Client: A phenylalanine on one of the target's helices lies at the heart of this site, with acidic residues nearby. The target is acyl carrier protein from Mycoplasmatota, and the binder is a nanobody.

Target sequence: MEILSVINNIAKKKKMAVTINDSNINKSYKELGIDSLDLFDIIVELESEFNIEFSDEKLMKIKTINDLILYIKELKK

Starting nanobody: QVQLVESGGGLVQAGGSLRLSCAASGITSIIRAMGWYRQAPGKERELVAGILSGGLVKYYADSVKGRFTISRDNAKNTVYLQMNSLKPEDTAVYYCAARERGGTEFSYWGQGTQVTVSS

How do they meet?

Consultant: The structures and binding outcomes here are all computed, not measured. Numbering is sequential along each chain, with no antibody scheme. That phenylalanine, target Phe40, rests against binder Ala33, Leu47, Leu52, Tyr59 and Phe106. The backbone of the binder's CDR2 loop hydrogen-bonds to target Asp56, while binder Arg32, Arg99 and Arg101 form salt bridges. Each design is compared with the parent sequence, meaning the best so far.

Client: Would Gly103Asn, in CDR3, strengthen the binder's grip?

Consultant: No, predicted binding stays roughly where it is. The glycine grazes target Ser48, and the asparagine only grazes target Val44. Binder Thr104 gains packing against target Glu45 as binder Arg99 loses its salt bridge there, perhaps an even trade. The edit is not kept.

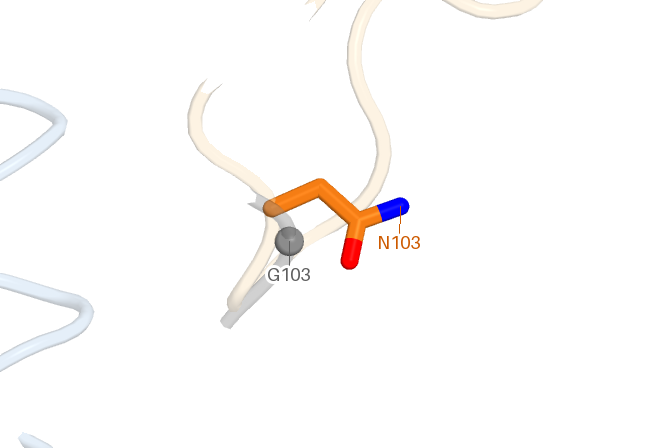
Gly103Asn, with the old residue gray and the new orange; target residues, blue in close-ups, are too distant to appear. In every panel, a dashed line is a polar contact in that particular model; the text goes by what most predictions agree on, which may be fewer bonds.

Client: How does Gly103His affect recognition of the target?

Consultant: Predicted recognition looks essentially the same. Histidine, like glycine, just brushes target Ser48, and binder Thr104 again replaces Arg99 against target Glu45. This position seems to tolerate a side chain without making use of it. The parent sequence stands.

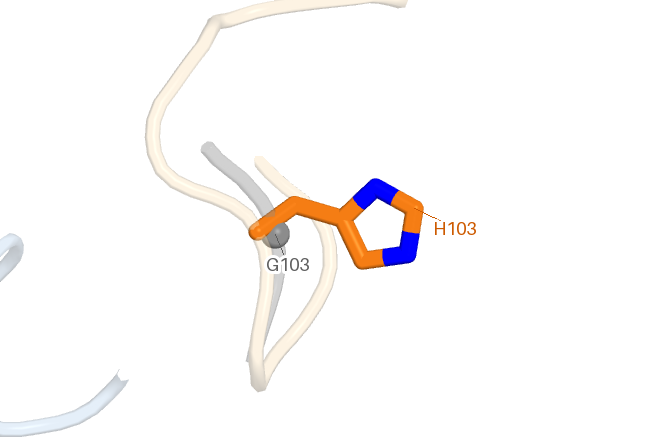
Gly103His, with no target residue near enough to draw.

Client: Is Gly55His, in CDR2, predicted to improve on the parent sequence?

Consultant: No, it is a step backward. The glycine's backbone hydrogen-bonds to target Asp56, whereas the histidine design has no reliable modelled placement. Glycine can adopt backbone angles that strain other residues, and this turn may need that freedom.

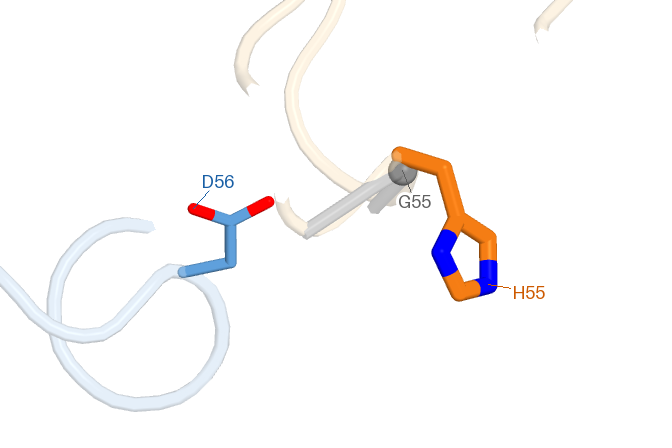
Gly55His beside target Asp56.

Client: With Tyr59Gln, would the binder hold on more firmly?

Consultant: No, it is expected to hold less firmly. This CDR2 tyrosine lies against target Ser36, Leu39 and Phe40. With glutamine the binding arrangement is uncertain, but a flexible polar side chain probably cannot replace a broad ring on this largely hydrophobic patch.

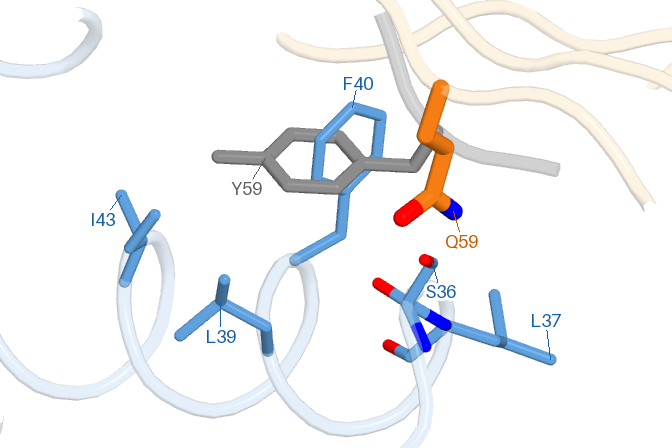
Tyr59Gln with target Ser36, Leu39, Phe40 and Ile43.

Client: What happens to binding with Thr104Pro, in CDR3?

Consultant: It is predicted to go up. Both residues only skim target Glu45 and Ser48, so the contacts do not explain the gain. Proline restricts the backbone and may steady the loop in a useful shape. This design becomes the parent sequence.

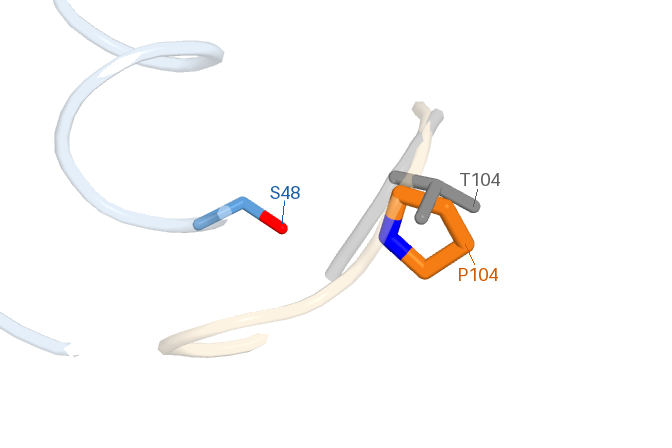
Thr104Pro near target Ser48.

Client: Does Ser53Asn, in CDR2, bring stronger binding?

Consultant: No, computed binding weakens. Serine lightly touches target Glu53, and asparagine also brushes target Asp56. Binder Arg32, Leu52 and Gly54 gain contacts with that aspartate, but binder Gly55 and Leu56 lose their backbone hydrogen bonds to it, and Arg32 loses packing against target Glu47. The larger side chain may shift how the loop sits.

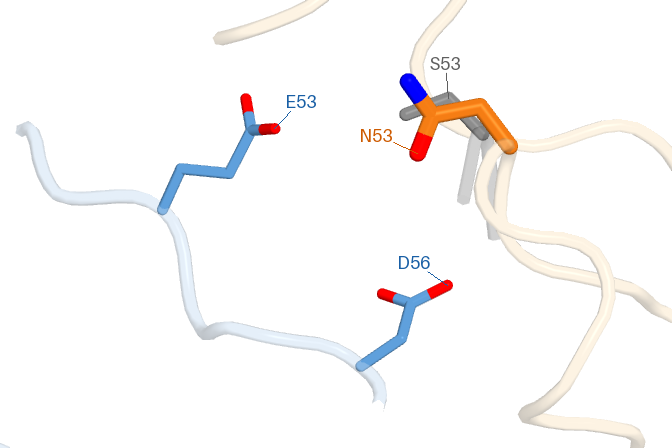
Ser53Asn with target Glu53 and Asp56.

Client: Would Val57Ala, in the same loop, strengthen the grip?

Consultant: Yes, it strengthens predicted binding. Alanine gives up valine's contact with target Leu59 but keeps the packing and backbone hydrogen bond with target Asp56. Binder Tyr59 now reaches target Ile43, suggesting that less bulk lets the surfaces settle together. The edit joins Thr104Pro in the parent sequence.

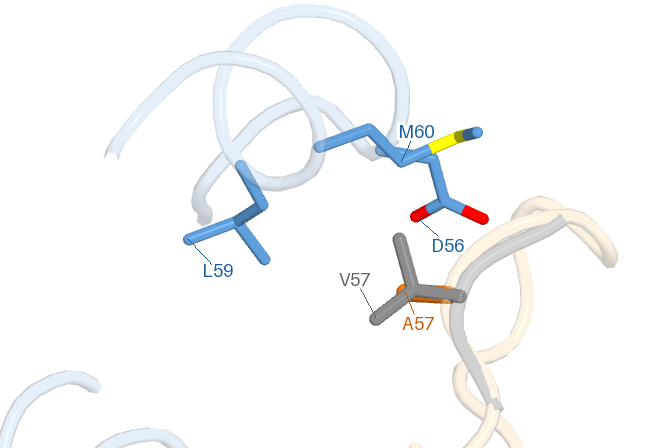
Val57Ala with target Asp56, Leu59 and Met60.

Client: What does Ser53Phe do to recognition?

Consultant: Predicted recognition suffers badly. Serine's light touch on target Glu53 goes, and the ring finds no stable partner. Binder Arg32 and Gly54 gain bonds to target Asp56, while binder Gly103 loses a backbone hydrogen bond to target Ser48. Taken with asparagine, this suggests that position 53 needs to stay small.

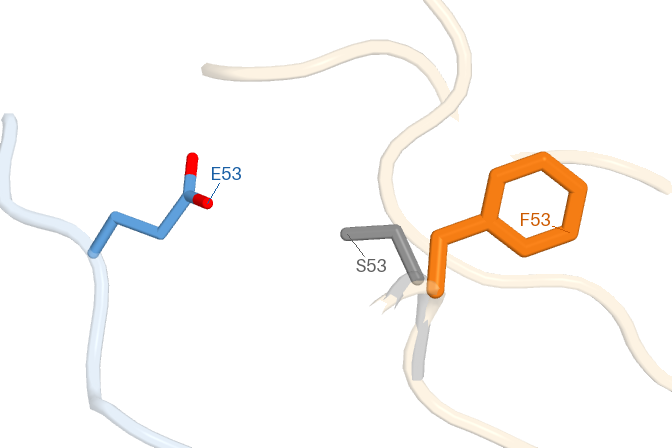
Ser53Phe near target Glu53.

Client: Is Glu105Arg, in CDR3, a predicted improvement?

Consultant: No, it is a large step backward. Neither side chain makes lasting contact with the target, and a salt bridge gained between binder Arg32 and target Asp56 does not explain the loss. Adding positive charge is no guarantee of a gain, even against an acidic surface.

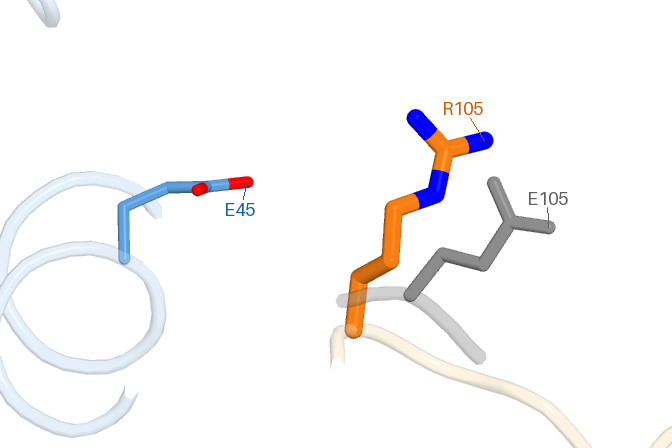
Glu105Arg near target Glu45.

Client: Would the binder hold more firmly with Arg101Tyr, also in CDR3?

Consultant: No, the modelled hold is less firm. Tyrosine lies against target Glu53 but cannot reproduce arginine's salt bridge, so the missing charge is a likely cause. The backbone bond from binder Gly103 to target Ser48 also disappears.

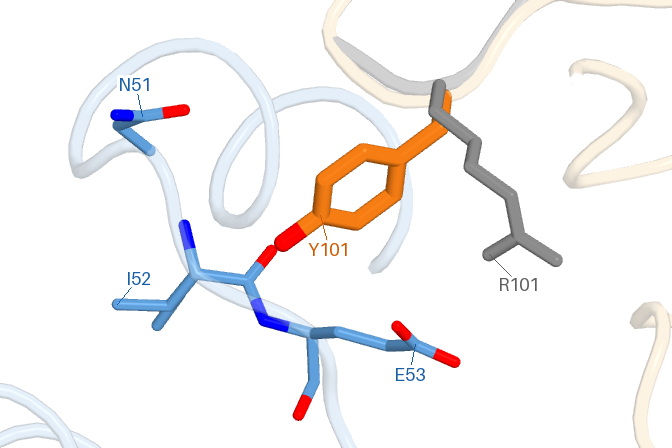
Arg101Tyr with target Asn51, Ile52 and Glu53.

Client: What happens to binding with Leu52Asn, in CDR2?

Consultant: It is expected to fall sharply. Leucine presses against target Phe40, while the asparagine design yields no dependable arrangement. A polar amide is costly to bury without hydrogen-bond partners, which plausibly makes it a poor neighbour for that ring.

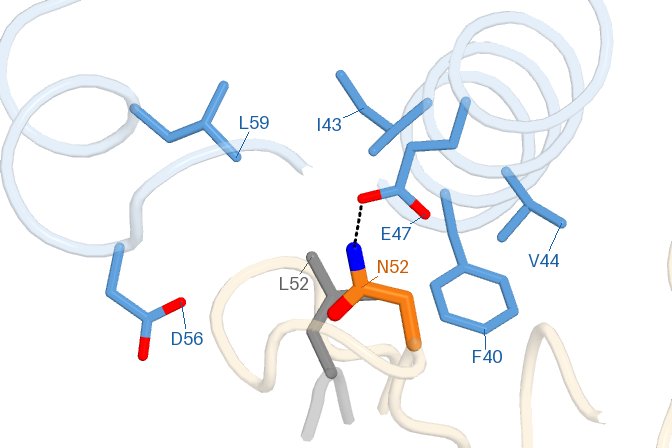
Leu52Asn with target Phe40, Ile43, Val44 and neighbours.

Client: Does Gly54Leu give stronger binding than the parent sequence?

Consultant: No, predicted binding weakens greatly. In the parent sequence this glycine hardly reaches target Asp56. Leucine packs there and makes a backbone hydrogen bond, and binder Arg32 and Leu52 gain contacts too. However, binder Gly55, Leu56 and Ala57 all lose their backbone bonds to the aspartate, which appear to matter more.

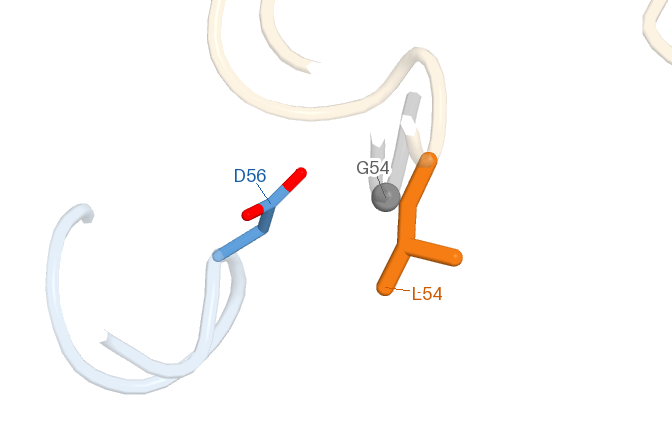
Gly54Leu beside target Asp56.

Client: Would Arg99Ile and Gly103Asn together, in CDR3, strengthen the grip?

Consultant: Yes, they strengthen computed binding. Isoleucine gives up arginine's salt bridge to target Glu45 and hydrogen bond to target Ser48, keeps contact with target Val44 and adds Phe40. Asparagine loses glycine's backbone bond to Ser48 and has no steady partner, while binder Pro104 settles against Glu45 and Ser48. Better hydrophobic cover is a plausible reason, since Gly103Asn alone is neutral in the starting nanobody, but neither edit is isolated in this background. Both enter the parent sequence.

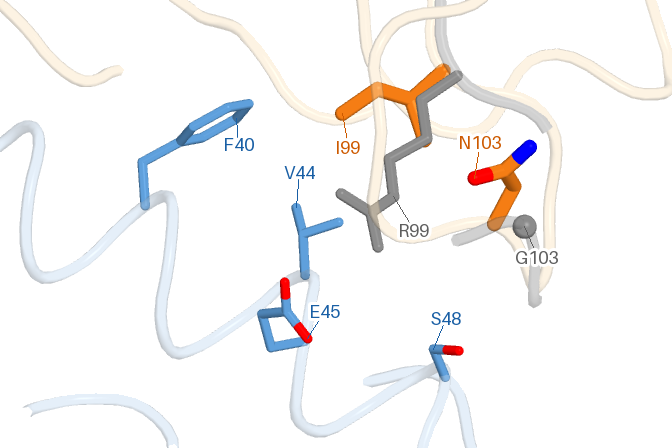
Arg99Ile and Gly103Asn with target Phe40, Val44, Glu45 and Ser48.

Client: How does Ala57Tyr affect recognition?

Consultant: Modelled recognition suffers severely. Tyrosine keeps alanine's contacts with target Asp56 and adds target Ile43, Leu59 and Met60. Yet binder Tyr59 loses target Leu39 and Ile43, and binder Ala61 loses target Leu37. The ring may prop the surfaces apart, consistent with alanine also outperforming valine.

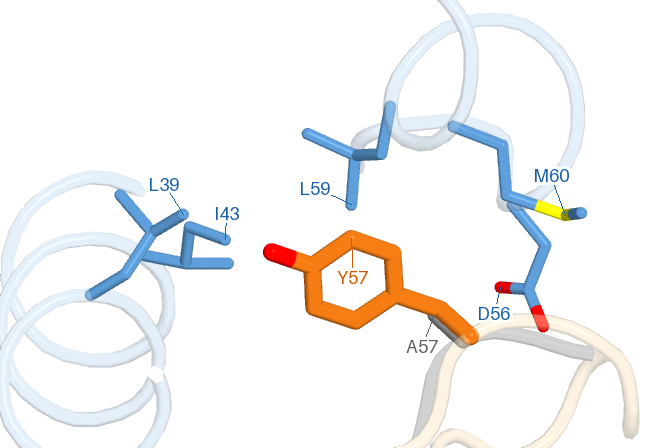
Ala57Tyr with target Leu39, Ile43, Asp56, Leu59 and Met60.

Client: Is Arg101Tyr predicted to improve the present parent sequence?

Consultant: No, here it is a large step backward. The salt bridge to target Glu53 gives way to packing against target Ile52 and a hydrogen bond to its backbone, and binder Ile99 comes off target Phe40. Tyrosine loses in both backgrounds, which supports a role for the charge pair.

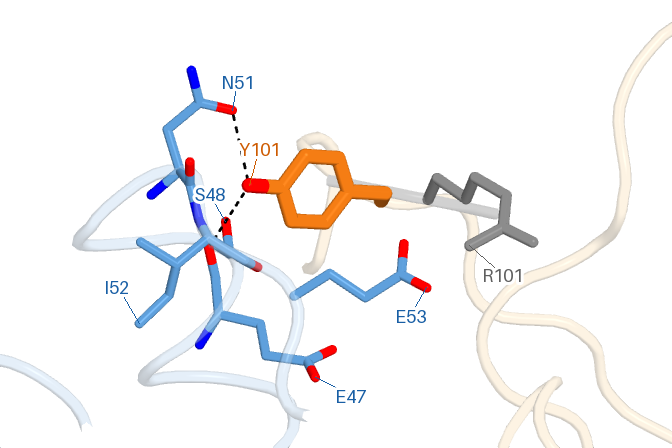
Arg101Tyr with target Ile52, Glu53 and neighbours.

Client: With Leu56His, in CDR2, would the hold be firmer?

Consultant: No, it is predicted to be about as firm as before. Histidine keeps the backbone bond to target Asp56, exchanging leucine's packing against Asp56 and Met60 for packing and a hydrogen bond with target Glu57. At Asp56, binder Arg32 gains a salt bridge and binder Ala57 loses its backbone bond. These changes seem to cancel, and leucine stays.

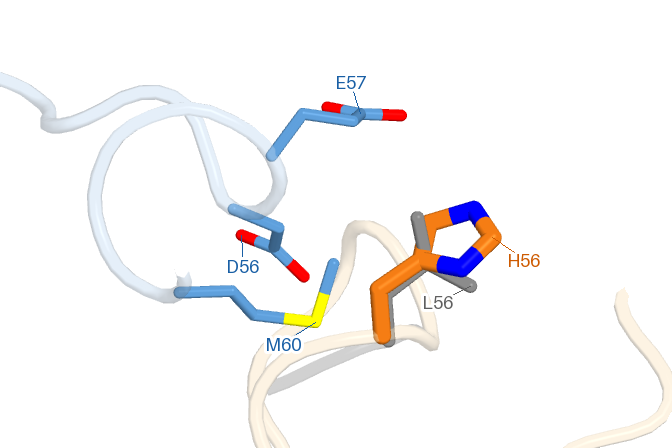
Leu56His with target Asp56, Glu57 and Met60.

Client: What happens to binding with Ile99Arg and Pro104Thr, which restore two starting residues?

Consultant: It is expected to go down. Arginine keeps target Val44 but loses Phe40, without recovering its salt bridge to target Glu45. Threonine keeps Glu45 but loses proline's contact with target Ser48. Either edit, or both, could be responsible.

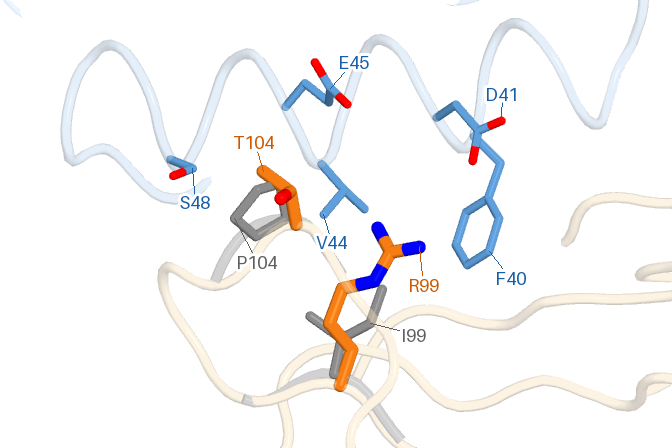
Ile99Arg and Pro104Thr with target Phe40, Val44, Glu45 and Ser48.

Client: Does Phe106Trp, in CDR3, bring stronger binding?

Consultant: No, predicted binding roughly matches the parent sequence. Either ring rests on target Phe40. Binder Pro104 gains target Val44 while binder Ile99 loses Phe40, so the larger ring seems merely to redistribute the packing. Phenylalanine stays.

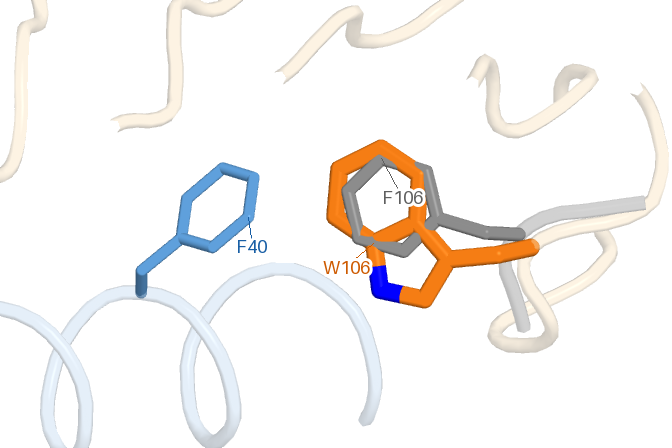
Phe106Trp beside target Phe40.

Client: Would Ile51Pro, at the start of CDR2, strengthen the grip?

Consultant: No, it greatly weakens the predicted grip. Isoleucine only grazes target Phe40, and the proline design cannot be placed with confidence. Proline lacks a backbone amide hydrogen, so it may disrupt the strand that supports neighbouring binder Leu52.

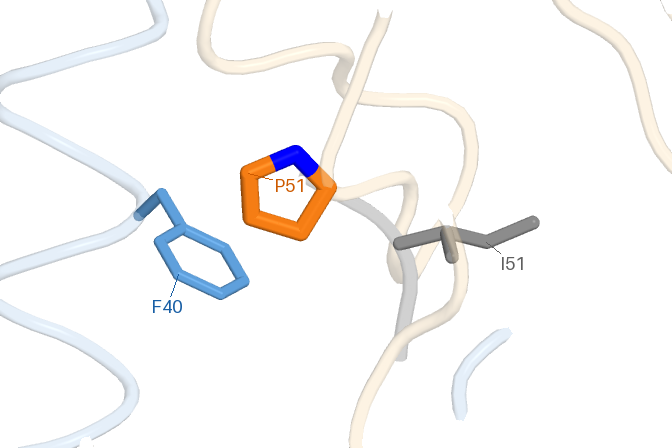
Ile51Pro near target Phe40.

Client: Which design comes out best overall?

Consultant: The one carrying Val57Ala, Arg99Ile, Gly103Asn and Thr104Pro. It is predicted to bind far better than the starting nanobody, and its interface is modelled with confidence.

Final nanobody: QVQLVESGGGLVQAGGSLRLSCAASGITSIIRAMGWYRQAPGKERELVAGILSGGLAKYYADSVKGRFTISRDNAKNTVYLQMNSLKPEDTAVYYCAAIERGNPEFSYWGQGTQVTVSS

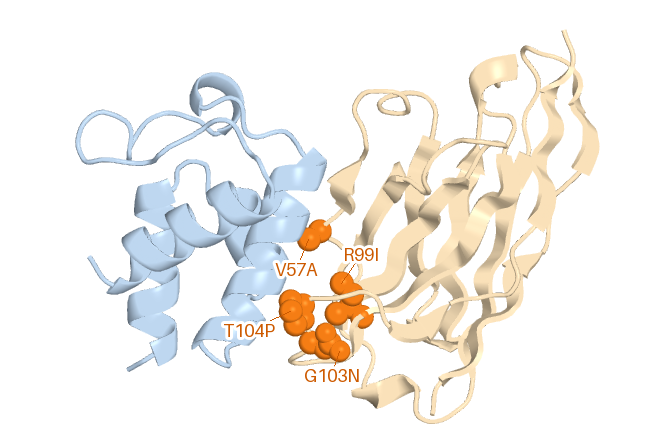
The final complex, with the target pale blue, the binder pale orange and side chains that differ from the start as orange spheres.

Client: What does this target want from a binder?

Consultant: The predictions favor hydrophobic cover around target Phe40, supplied by binder Ala33, Leu47, Leu52 and Ile99 and the aromatic rings of Tyr59 and Phe106. They also favor a compact CDR2 whose backbone at positions 55 to 57 hydrogen-bonds to target Asp56, with serine at 53, glycine at 54 and 55, and alanine at 57. Binder Arg32 and Arg101 supply positive charge to target Glu53, with Arg32 also pairing with target Glu47, and proline suits binder position 104.

Binder positions 56, 103 and 106 tolerate the replacements tried, with no clear gain. The predictions argue against bulk at 53, 54, 55 or 57, polar amides at 52 or 59, proline at 51, tyrosine in place of Arg101, and arginine at 105. A new contact is best judged alongside whatever it displaces.